Scientist: The target is a protein adenylyltransferase, or one domain of it: MEMNKNNFKFKKTEIGLIPEDWEVVKYIKVLKKLKPILEREFKVSKIGLFGSVVRNEQSQDSDIDIIVEFSEPIGLKFVELAEFLEKKLGRKVDLVSSKGISPYIKPYIEKEVIYI

The starting antibody Fv, numbered sequentially along its heavy (H:) and light (L:) chains, is: VH: EVQLVQSGAEVKKPGSSVKVSCKASGGTSRNYFNNWVRQAPGQGLEWMGGIVPLIRLINYAQKFQGRVTITADESTSTAYMELSSLRSEDTAVYFCARASITGSLRFPIWGQGTMVTVSS VL: QSVLTQPPSASGTPGLRVTISCSGSSSNIGGNGVNWYQHLPGTAPKLLIHSNNNRASGVPDRFSGSKSGTSASLAISGLQSEDEADYYCAAVDSSTGSIVFGGGTKLTVL

Computed backbone of the complex, before any changes:
């Protein structure tokens, strides 16, 4: 049995290859499975991971930083979405709407984001 | 409700360095853009650079590139600005200012300022 | 030599209106929102206006802003003695990725 820590396998993402043993890979897998629910129940058209988790720099207490786009406005369900994601990912989520990001900052987020 | 409290005034000799701190209170979000703006006597406001810890973004004004280092310690909610190779022209009040990473870029929150005097 | 150009001084009469101009270029004011700051000596700057014409929280409605092309203007109506201060316009400059300020306008209330 090969241990995942010593596995040289990589996962292709929009920002390049990442090692399969990185914590972010499990979040990608969970979010991919949730995509139909996110689209149907929360009107999510696009969802991505960014921040310390995509750089493998997270601590035990780090939030998972998530950027989302919606097909239509969802109002107060934004809070419900964050709570739903926290339950499914088993960790605090810092949820950010793509439309709400400062135009000055957004290009820098886009350089590291892993869209699902 | 968020307040930025800066370190105290400093007197420095030419050729030395200064490190100014800026501690945020009343806020817990690491989603901020912390900026440094200075004002030399008789001069206007001058942006030096800023940091977004969330995405490791650090931008420096070209004038200060190579002399300024901006860092942040998220565990203490404190940002730092270090200016090296000080000259008499660097005598100024140094402000930190915070912007949200959401909405339009603007500085609604400022520290009280730190006077740095560079003299022999 | 600030990137944004403001008159170095302006004066106004209590109760009347004064305007302060700010001139830039297509890479800053032309493409980005303009902010205005009030700076009283010995204090921190205070945000008055953001995104060209939106008042910041707690700013009286006698302060207003506008933008046309590569120029912006701050207007103060019902001028009060406490409005005597330095005023700075600011914007992102997309060509440098920097935040640029005007040279400041010293407003005197006579």
């Amino acid at each position: 049995m090969e241990m995942n820590k010593n596995n040289f396998k990589f996962k292709k993402t929009e920002i390049g290859l990442i090692p399969e043993d990185w914590e972010v890979v499990k979040y990608i897998k969970v979010l991919k499975k949730l995509k139909p629910i996110l689209e149907r129940e929360f009107k999510v058209s696009k969802i991505g991971l960014f921040g310390s988790v995509v750089r493998n720099e997270q601590s035990q207490d780090s939030d998972i930083d998530i950027i989302v786009e919606f097909s239509e406005p969802i109002g107060l369900k934004f809070v419900e979405l964050a709570e739903f994601l926290e339950k499914k990912l088993g960790r605090k989520v810092d949820l950010v709407s793509s439309k709400g990001i400062s135009p000055y900052i957004k290009p820098y987020i886009e350089k590291e984001v892993i869209y699902i | 409700e968020v307040q930025l409290v800066q370190s105290g005034a400093e007197v420095k000799k030419p050729g030395s360095s200064v490190k100014v701190s800026c501690k945020a209170s009343g806020g817990t979000s690491r989603n901020y853009f912390n900026n440094w703006v200075r004002q030399a006597p008789g001069q206007g406001l001058e942006w030096m650079g800023g940091i977004v810890p969330l995405i490791r973004l650090i931008n420096y004004a070209q004038k200060f590139q190579g002399r300024v280092t901006i860092t942040a310690d998220e565990s203490t909610s404190t940002a730092y600005m270090e200016l090296s190779s000080l000259r008499s022209e660097d005598t100024a009040v140094y402000f930190c200012a915070r912007a949200s990473i959401t909405g339009s870029l603007r500085f609604p929150i400022w520290g009280q300022g730190t006077m740095v005097t560079v003299s022999s | 030599q600030s990137v944004l150009t403001q008159p170095p001084s302006a004066s106004g009469t209590p109760g009347l209106r004064v305007t302060i101009s700010c001139s830039g270029s297509s890479s800053n004011i032309g493409g980005n929102g303009v902010n205005w700051y009030q700076h009283l000596p010995g204090t921190a700057p205070k945000l008055l206006i953001h995104s060209n014409n939106n008042r910041a929280s707690g700013v009286p409605d006698r302060f207003s802003g506008s933008k046309s092309g590569t120029s912006a203007s701050l207007a103060i109506s019902g001028l009060q003695s406490e409005d005597e201060a330095d005023y700075y316009c600011a914007a992102v400059d997309s060509s440098t990725g920097s935040i640029v300020f005007g040279g400041g306008t010293k407003l005197t209330v006579l």

Colleague: Every structure and binding outcome here is computed, not measured.

Scientist: Would phenylalanine in place of H:Leu57, glutamate in place of H:Ile101 and arginine in place of L:Gly97 be a step backward?

Colleague: Yes, predicted binding worsens greatly. In the starting design, our reference, H:Leu57 rests against target Tyr108, H:Ile101 meets target Ile105 and pairs backbones with Ser102, and the L:Gly97 backbone hydrogen-bonds to target Tyr104. The mutant cannot be placed reliably. New charges may suit this largely nonpolar surface poorly, but no single edit can be blamed.

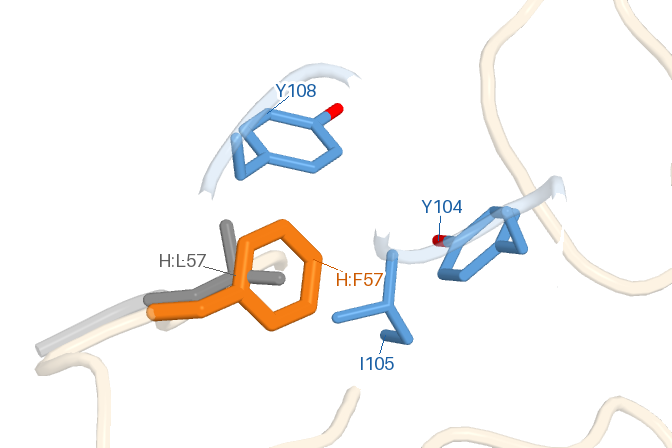
Phenylalanine in place of H:Leu57, overlaid on the reference pose near target Tyr104, Ile105 and Tyr108, with the old side chain gray, the new orange and target residues blue. The close-ups each come from a single predicted structure, whose polar contacts are dashed; the text follows the consensus of the predictions, so the two can differ.

Scientist: Does the mutant with aspartate in place of H:Ile55 bind more tightly than the reference?

Colleague: No, predicted binding is far weaker. This CDR-H2 isoleucine nestles among target Phe50 and the helical Tyr108, Ile109 and Glu112. The mutant's pose is uncertain, but burying a carboxylate among hydrophobic groups and beside a glutamate is probably costly.

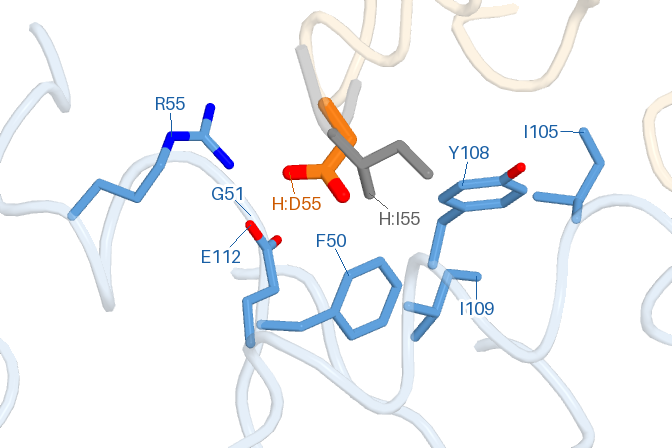
Aspartate in place of H:Ile55, overlaid on the reference pose near target Phe50, Tyr108, Ile109 and Glu112.

Scientist: Does glutamine in place of H:Asn31 make a stronger binder or a weaker one?

Colleague: A stronger one in the predictions, and it becomes the reference. The CDR-H1 asparagine hydrogen-bonds to target Asp94, whereas the longer glutamine only grazes Asp94, Leu95 and Val96. Those contacts don't explain the gain.

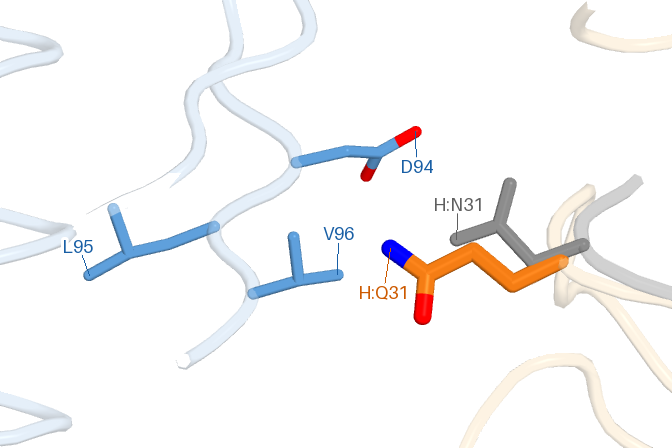
Glutamine in place of H:Asn31, with target Asp94, Leu95 and Val96.

Scientist: Would tryptophan in place of H:Ile101 and tyrosine in place of H:Gly103 set the binder back?

Colleague: Yes, modelled binding falls sharply. Both sit in CDR-H3. Tryptophan keeps the contacts with target Ser102 and Ile105 and also reaches Phe50 and Ile109. Tyrosine bonds to the target's Lys99 backbone and touches Pro103, but glycine's backbone bond to target Gly100 disappears. The added bulk may strain the loop despite the new contacts.

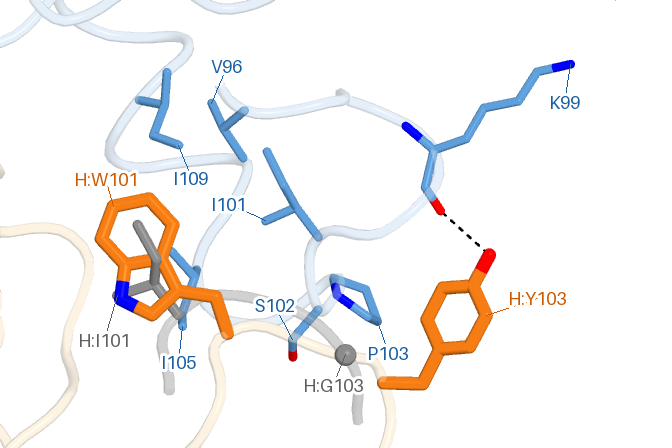
Tryptophan in place of H:Ile101 and tyrosine in place of H:Gly103, with target Lys99, Ser102, Pro103, Ile105 and Ile109.

Scientist: Is binding tighter with serine in place of H:Phe33 and leucine in place of H:Arg56?

Colleague: No, it is predicted to be much weaker. In the reference, H:Phe33 lies against target Tyr104 and Ile105, while H:Arg56 forms a salt bridge with target Glu57 beside the like-charged Arg55. No dependable pose emerges for the mutant, so losing the ring, the charge or both could be responsible.

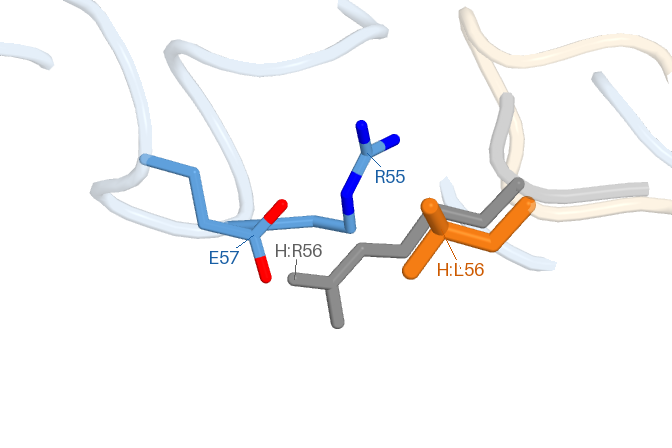
Leucine in place of H:Arg56, with target Arg55 and Glu57.

Scientist: Take tyrosine in place of H:Phe33 and lysine in place of H:Gly103. Stronger or weaker?

Colleague: Far weaker, as computed. Tyrosine preserves a ring for target Tyr104 and Ile105 but adds a hydroxyl, and lysine adds a long, charged side chain where glycine bonds to target Gly100. Either might crowd the interface, though the mutant's contacts are unresolved.

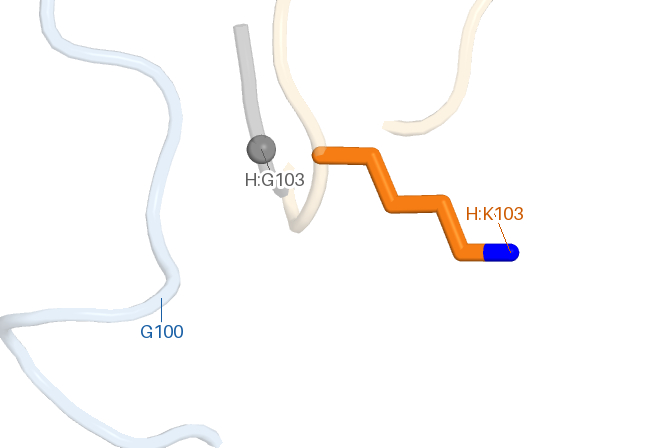
Lysine in place of H:Gly103, with target Gly100.

Scientist: Would glutamine in place of H:Phe33, arginine in place of H:Leu54 and asparagine in place of L:Val92 be a step backward?

Colleague: Yes, a large one for predicted binding. H:Phe33 and L:Val92 both touch target Tyr104, and H:Leu54 sits against target Phe50 and Asp65. Making all these side chains polar plausibly undermines hydrophobic packing, but there is no trustworthy mutant pose to show it.

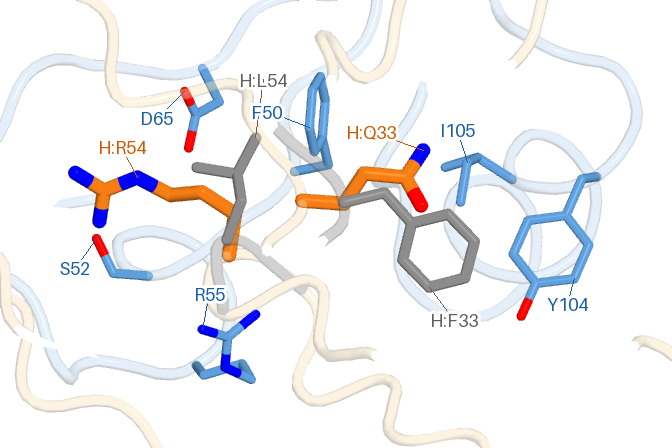
Arginine in place of H:Leu54 and glutamine in place of H:Phe33, with target Phe50, Asp65, Tyr104 and Ile105.

Scientist: Does glutamate in place of H:Pro108 tighten binding?

Colleague: No, predicted binding is essentially unchanged, so the reference stays. Neither residue makes lasting contact with the target from this CDR-H3 position, which may be why a charge is tolerated.

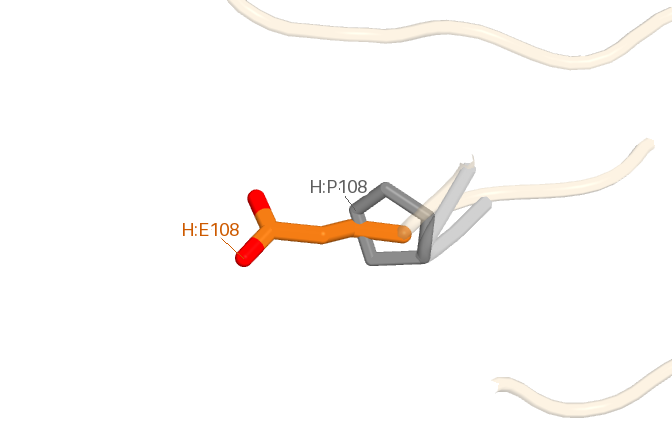
Glutamate in place of H:Pro108, with no target residue close enough to draw.

Scientist: Which describes the mutant with serine in place of H:Phe33, valine in place of H:Leu54 and phenylalanine in place of H:Thr102, stronger or weaker?

Colleague: Weaker, by prediction. Serine gives up the ring's contacts with target Tyr104 and Ile105, and H:Leu105 also loses touch with Tyr104. Valine retains leucine's contacts, while the new phenylalanine extends beyond target Gly100 to Val96 and Ile101. The loss around Tyr104 seems a likely cause, though it isn't isolated.

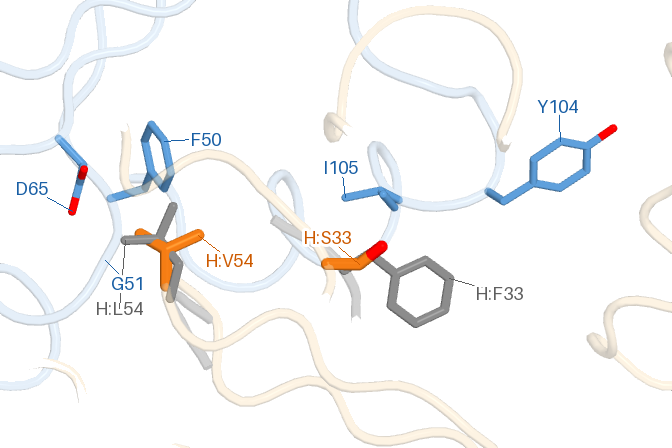
Valine in place of H:Leu54 and serine in place of H:Phe33, with target Phe50, Asp65, Tyr104 and Ile105.

Scientist: Would serine in place of H:Arg106 lose ground?

Colleague: No, the prediction is more like standing still, and the edit isn't kept. Neither side chain steadily engages the target from this part of CDR-H3. Neighboring H:Leu105 picks up target Ser102 and Ile105 while H:Phe33 lets go of Ile105, shifts that may offset each other.

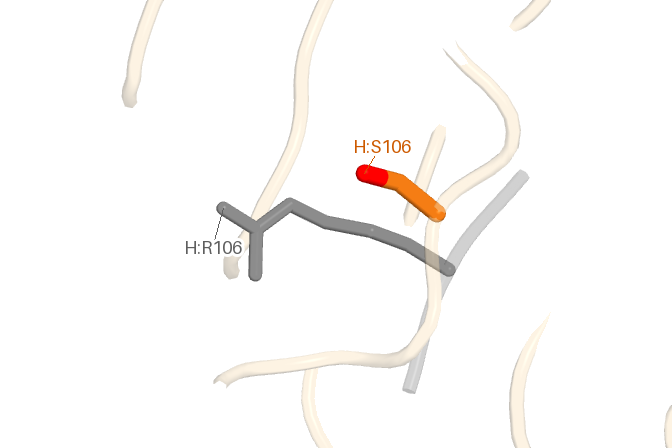
Serine in place of H:Arg106, with no target residue close enough to draw.

Scientist: With asparagine in place of H:Arg56 and tyrosine in place of H:Gly103, does the mutant bind more tightly?

Colleague: No, computed binding is far weaker. Its placement is unclear, but asparagine cannot keep the salt bridge to target Glu57, and tyrosine may disturb the backbone bond to target Gly100.

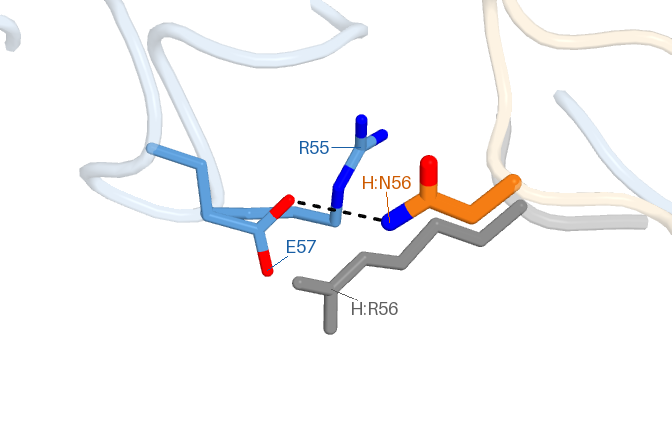
Asparagine in place of H:Arg56, with target Arg55 and Glu57.

Scientist: Consider leucine in place of H:Asn34, threonine in place of H:Ser104 and serine in place of H:Arg106. A stronger binder or a weaker one?

Colleague: A stronger predicted binder, and all three edits enter the reference. None of these positions holds a stable target contact before or after, yet CDR-H1 bonds differently. H:Ser29 now hydrogen-bonds to target Asp94, and H:Gln31 to target Asp65 and the Asp94 backbone, while H:Arg30 loses its salt bridge to Asp94. That suggests an indirect effect on loop shape. The serine edit alone makes little difference, so at least one of the others probably matters.

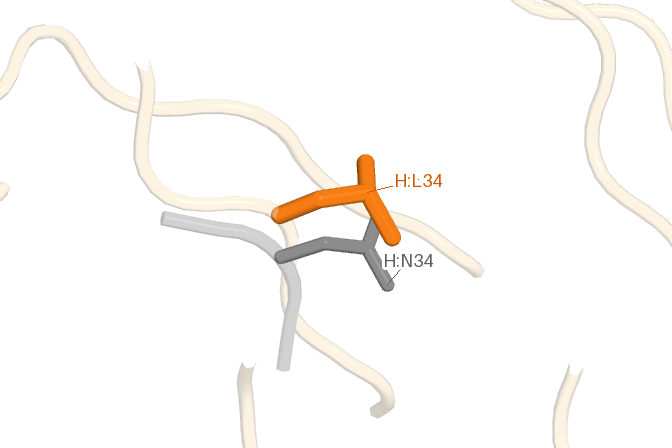
Leucine in place of H:Asn34, with no target residue close enough to draw.

Scientist: Would asparagine in place of H:Arg56, by itself, be a step backward?

Colleague: Yes, predicted binding worsens. The CDR-H2 arginine lies along target Arg55 and pairs with Glu57, whereas the shorter asparagine scarcely reaches either. Relieving the like-charge repulsion apparently doesn't repay the lost contacts.

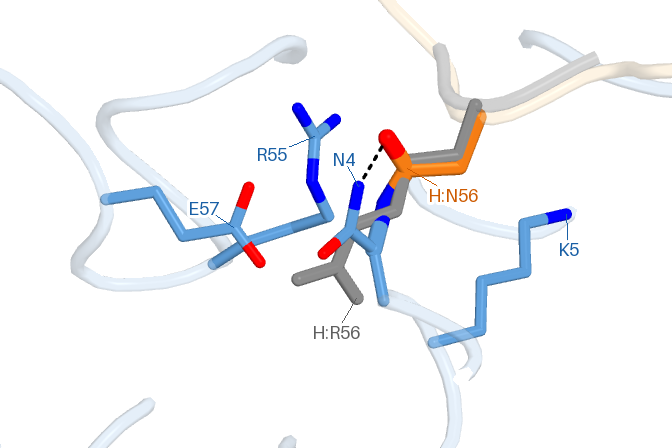
Asparagine in place of H:Arg56, with target Asn4, Lys5, Arg55 and Glu57.

Scientist: Do histidine in place of H:Arg56 and serine in place of L:Gly97 give tighter binding?

Colleague: Yes, modelled binding is tighter, and this mutant becomes the reference. Histidine stays against target Arg55 and hydrogen-bonds to Glu57. Being mostly neutral, it may ease repulsion while keeping the contacts asparagine loses. In CDR-L3, serine preserves glycine's backbone bond to target Tyr104, and elsewhere H:Arg30 gains a hydrogen bond to target Ser52. Neither edit can be credited alone.

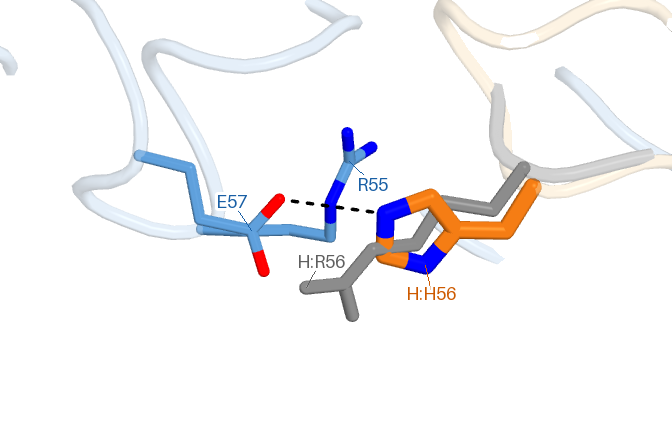
Histidine in place of H:Arg56, with target Arg55 and Glu57.

Scientist: Is the binder stronger or weaker with leucine in place of H:Gln31, valine in place of H:Leu54 and leucine in place of H:Thr102?

Colleague: Weaker, the predictions say. H:Leu31 touches target Phe50, Asp65, Asp94 and Val96 but cannot make glutamine's hydrogen bonds, and those from H:Ser29 and H:Arg30 vanish too. Valine keeps target Phe50 but loses Gly51 and Asp65. H:Leu102 adds target Ile101, and H:Phe33 and H:Val52 gain target Ile105. The extra nonpolar contact seems a poor trade for polar bonds to the target's acidic strands, although the edits aren't separated.

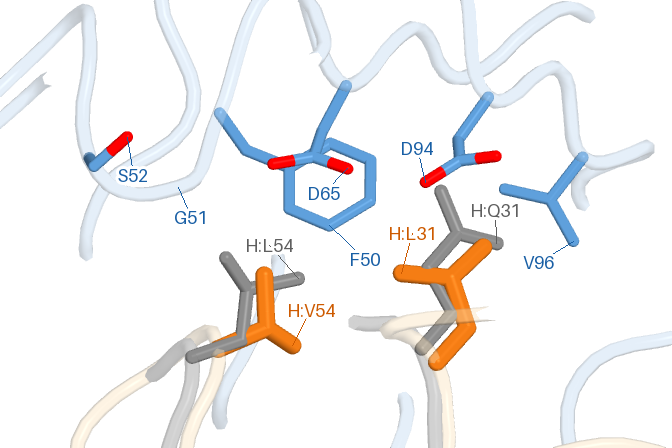
Valine in place of H:Leu54 and leucine in place of H:Gln31, with target Phe50, Gly51, Asp65, Asp94 and Val96.

Scientist: Which design is best overall?

Colleague: The one carrying H:Gln31, H:Leu34, H:His56, H:Thr104, H:Ser106 and L:Ser97. It is predicted to bind far better than the start, with a confidently modelled interface: VH: EVQLVQSGAEVKKPGSSVKVSCKASGGTSRQYFLNWVRQAPGQGLEWMGGIVPLIHLINYAQKFQGRVTITADESTSTAYMELSSLRSEDTAVYFCARASITGTLSFPIWGQGTMVTVSS VL: QSVLTQPPSASGTPGLRVTISCSGSSSNIGGNGVNWYQHLPGTAPKLLIHSNNNRASGVPDRFSGSKSGTSASLAISGLQSEDEADYYCAAVDSSTSSIVFGGGTKLTVL

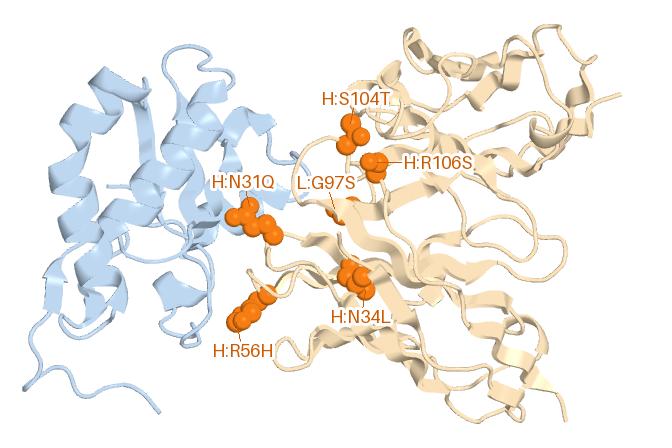
The whole final complex, with the target pale blue, the binder pale orange and side chains that differ from the start as orange spheres.

Scientist: So what does this target want from a binder?

Colleague: The predictions favor a hydrophobic center with polar partners around it. H:Leu54, H:Ile55 and H:Leu57 cover the target's Phe50 and Tyr108 region, while H:Phe33, H:Leu105 and L:Val92 surround target Tyr104, which also hydrogen-bonds to H:Asn59 and the L:Ser97 backbone. H:Ile101 and the small H:Gly103 pair backbones with target Ser102 and Gly100.

Target Asp65 and Asp94 appear to suit hydrogen-bond donors such as H:Ser29 and H:Gln31. Beside target Arg55, the favored design has a mostly neutral histidine that still reaches Glu57. Residues outside the interface may help by shaping the loops.

The predictions argue against aspartate at H:55 and asparagine at H:56. They also disfavor replacing H:Phe33, H:Leu54 or H:Ile101, or enlarging H:Gly103, though that evidence comes only from combined edits.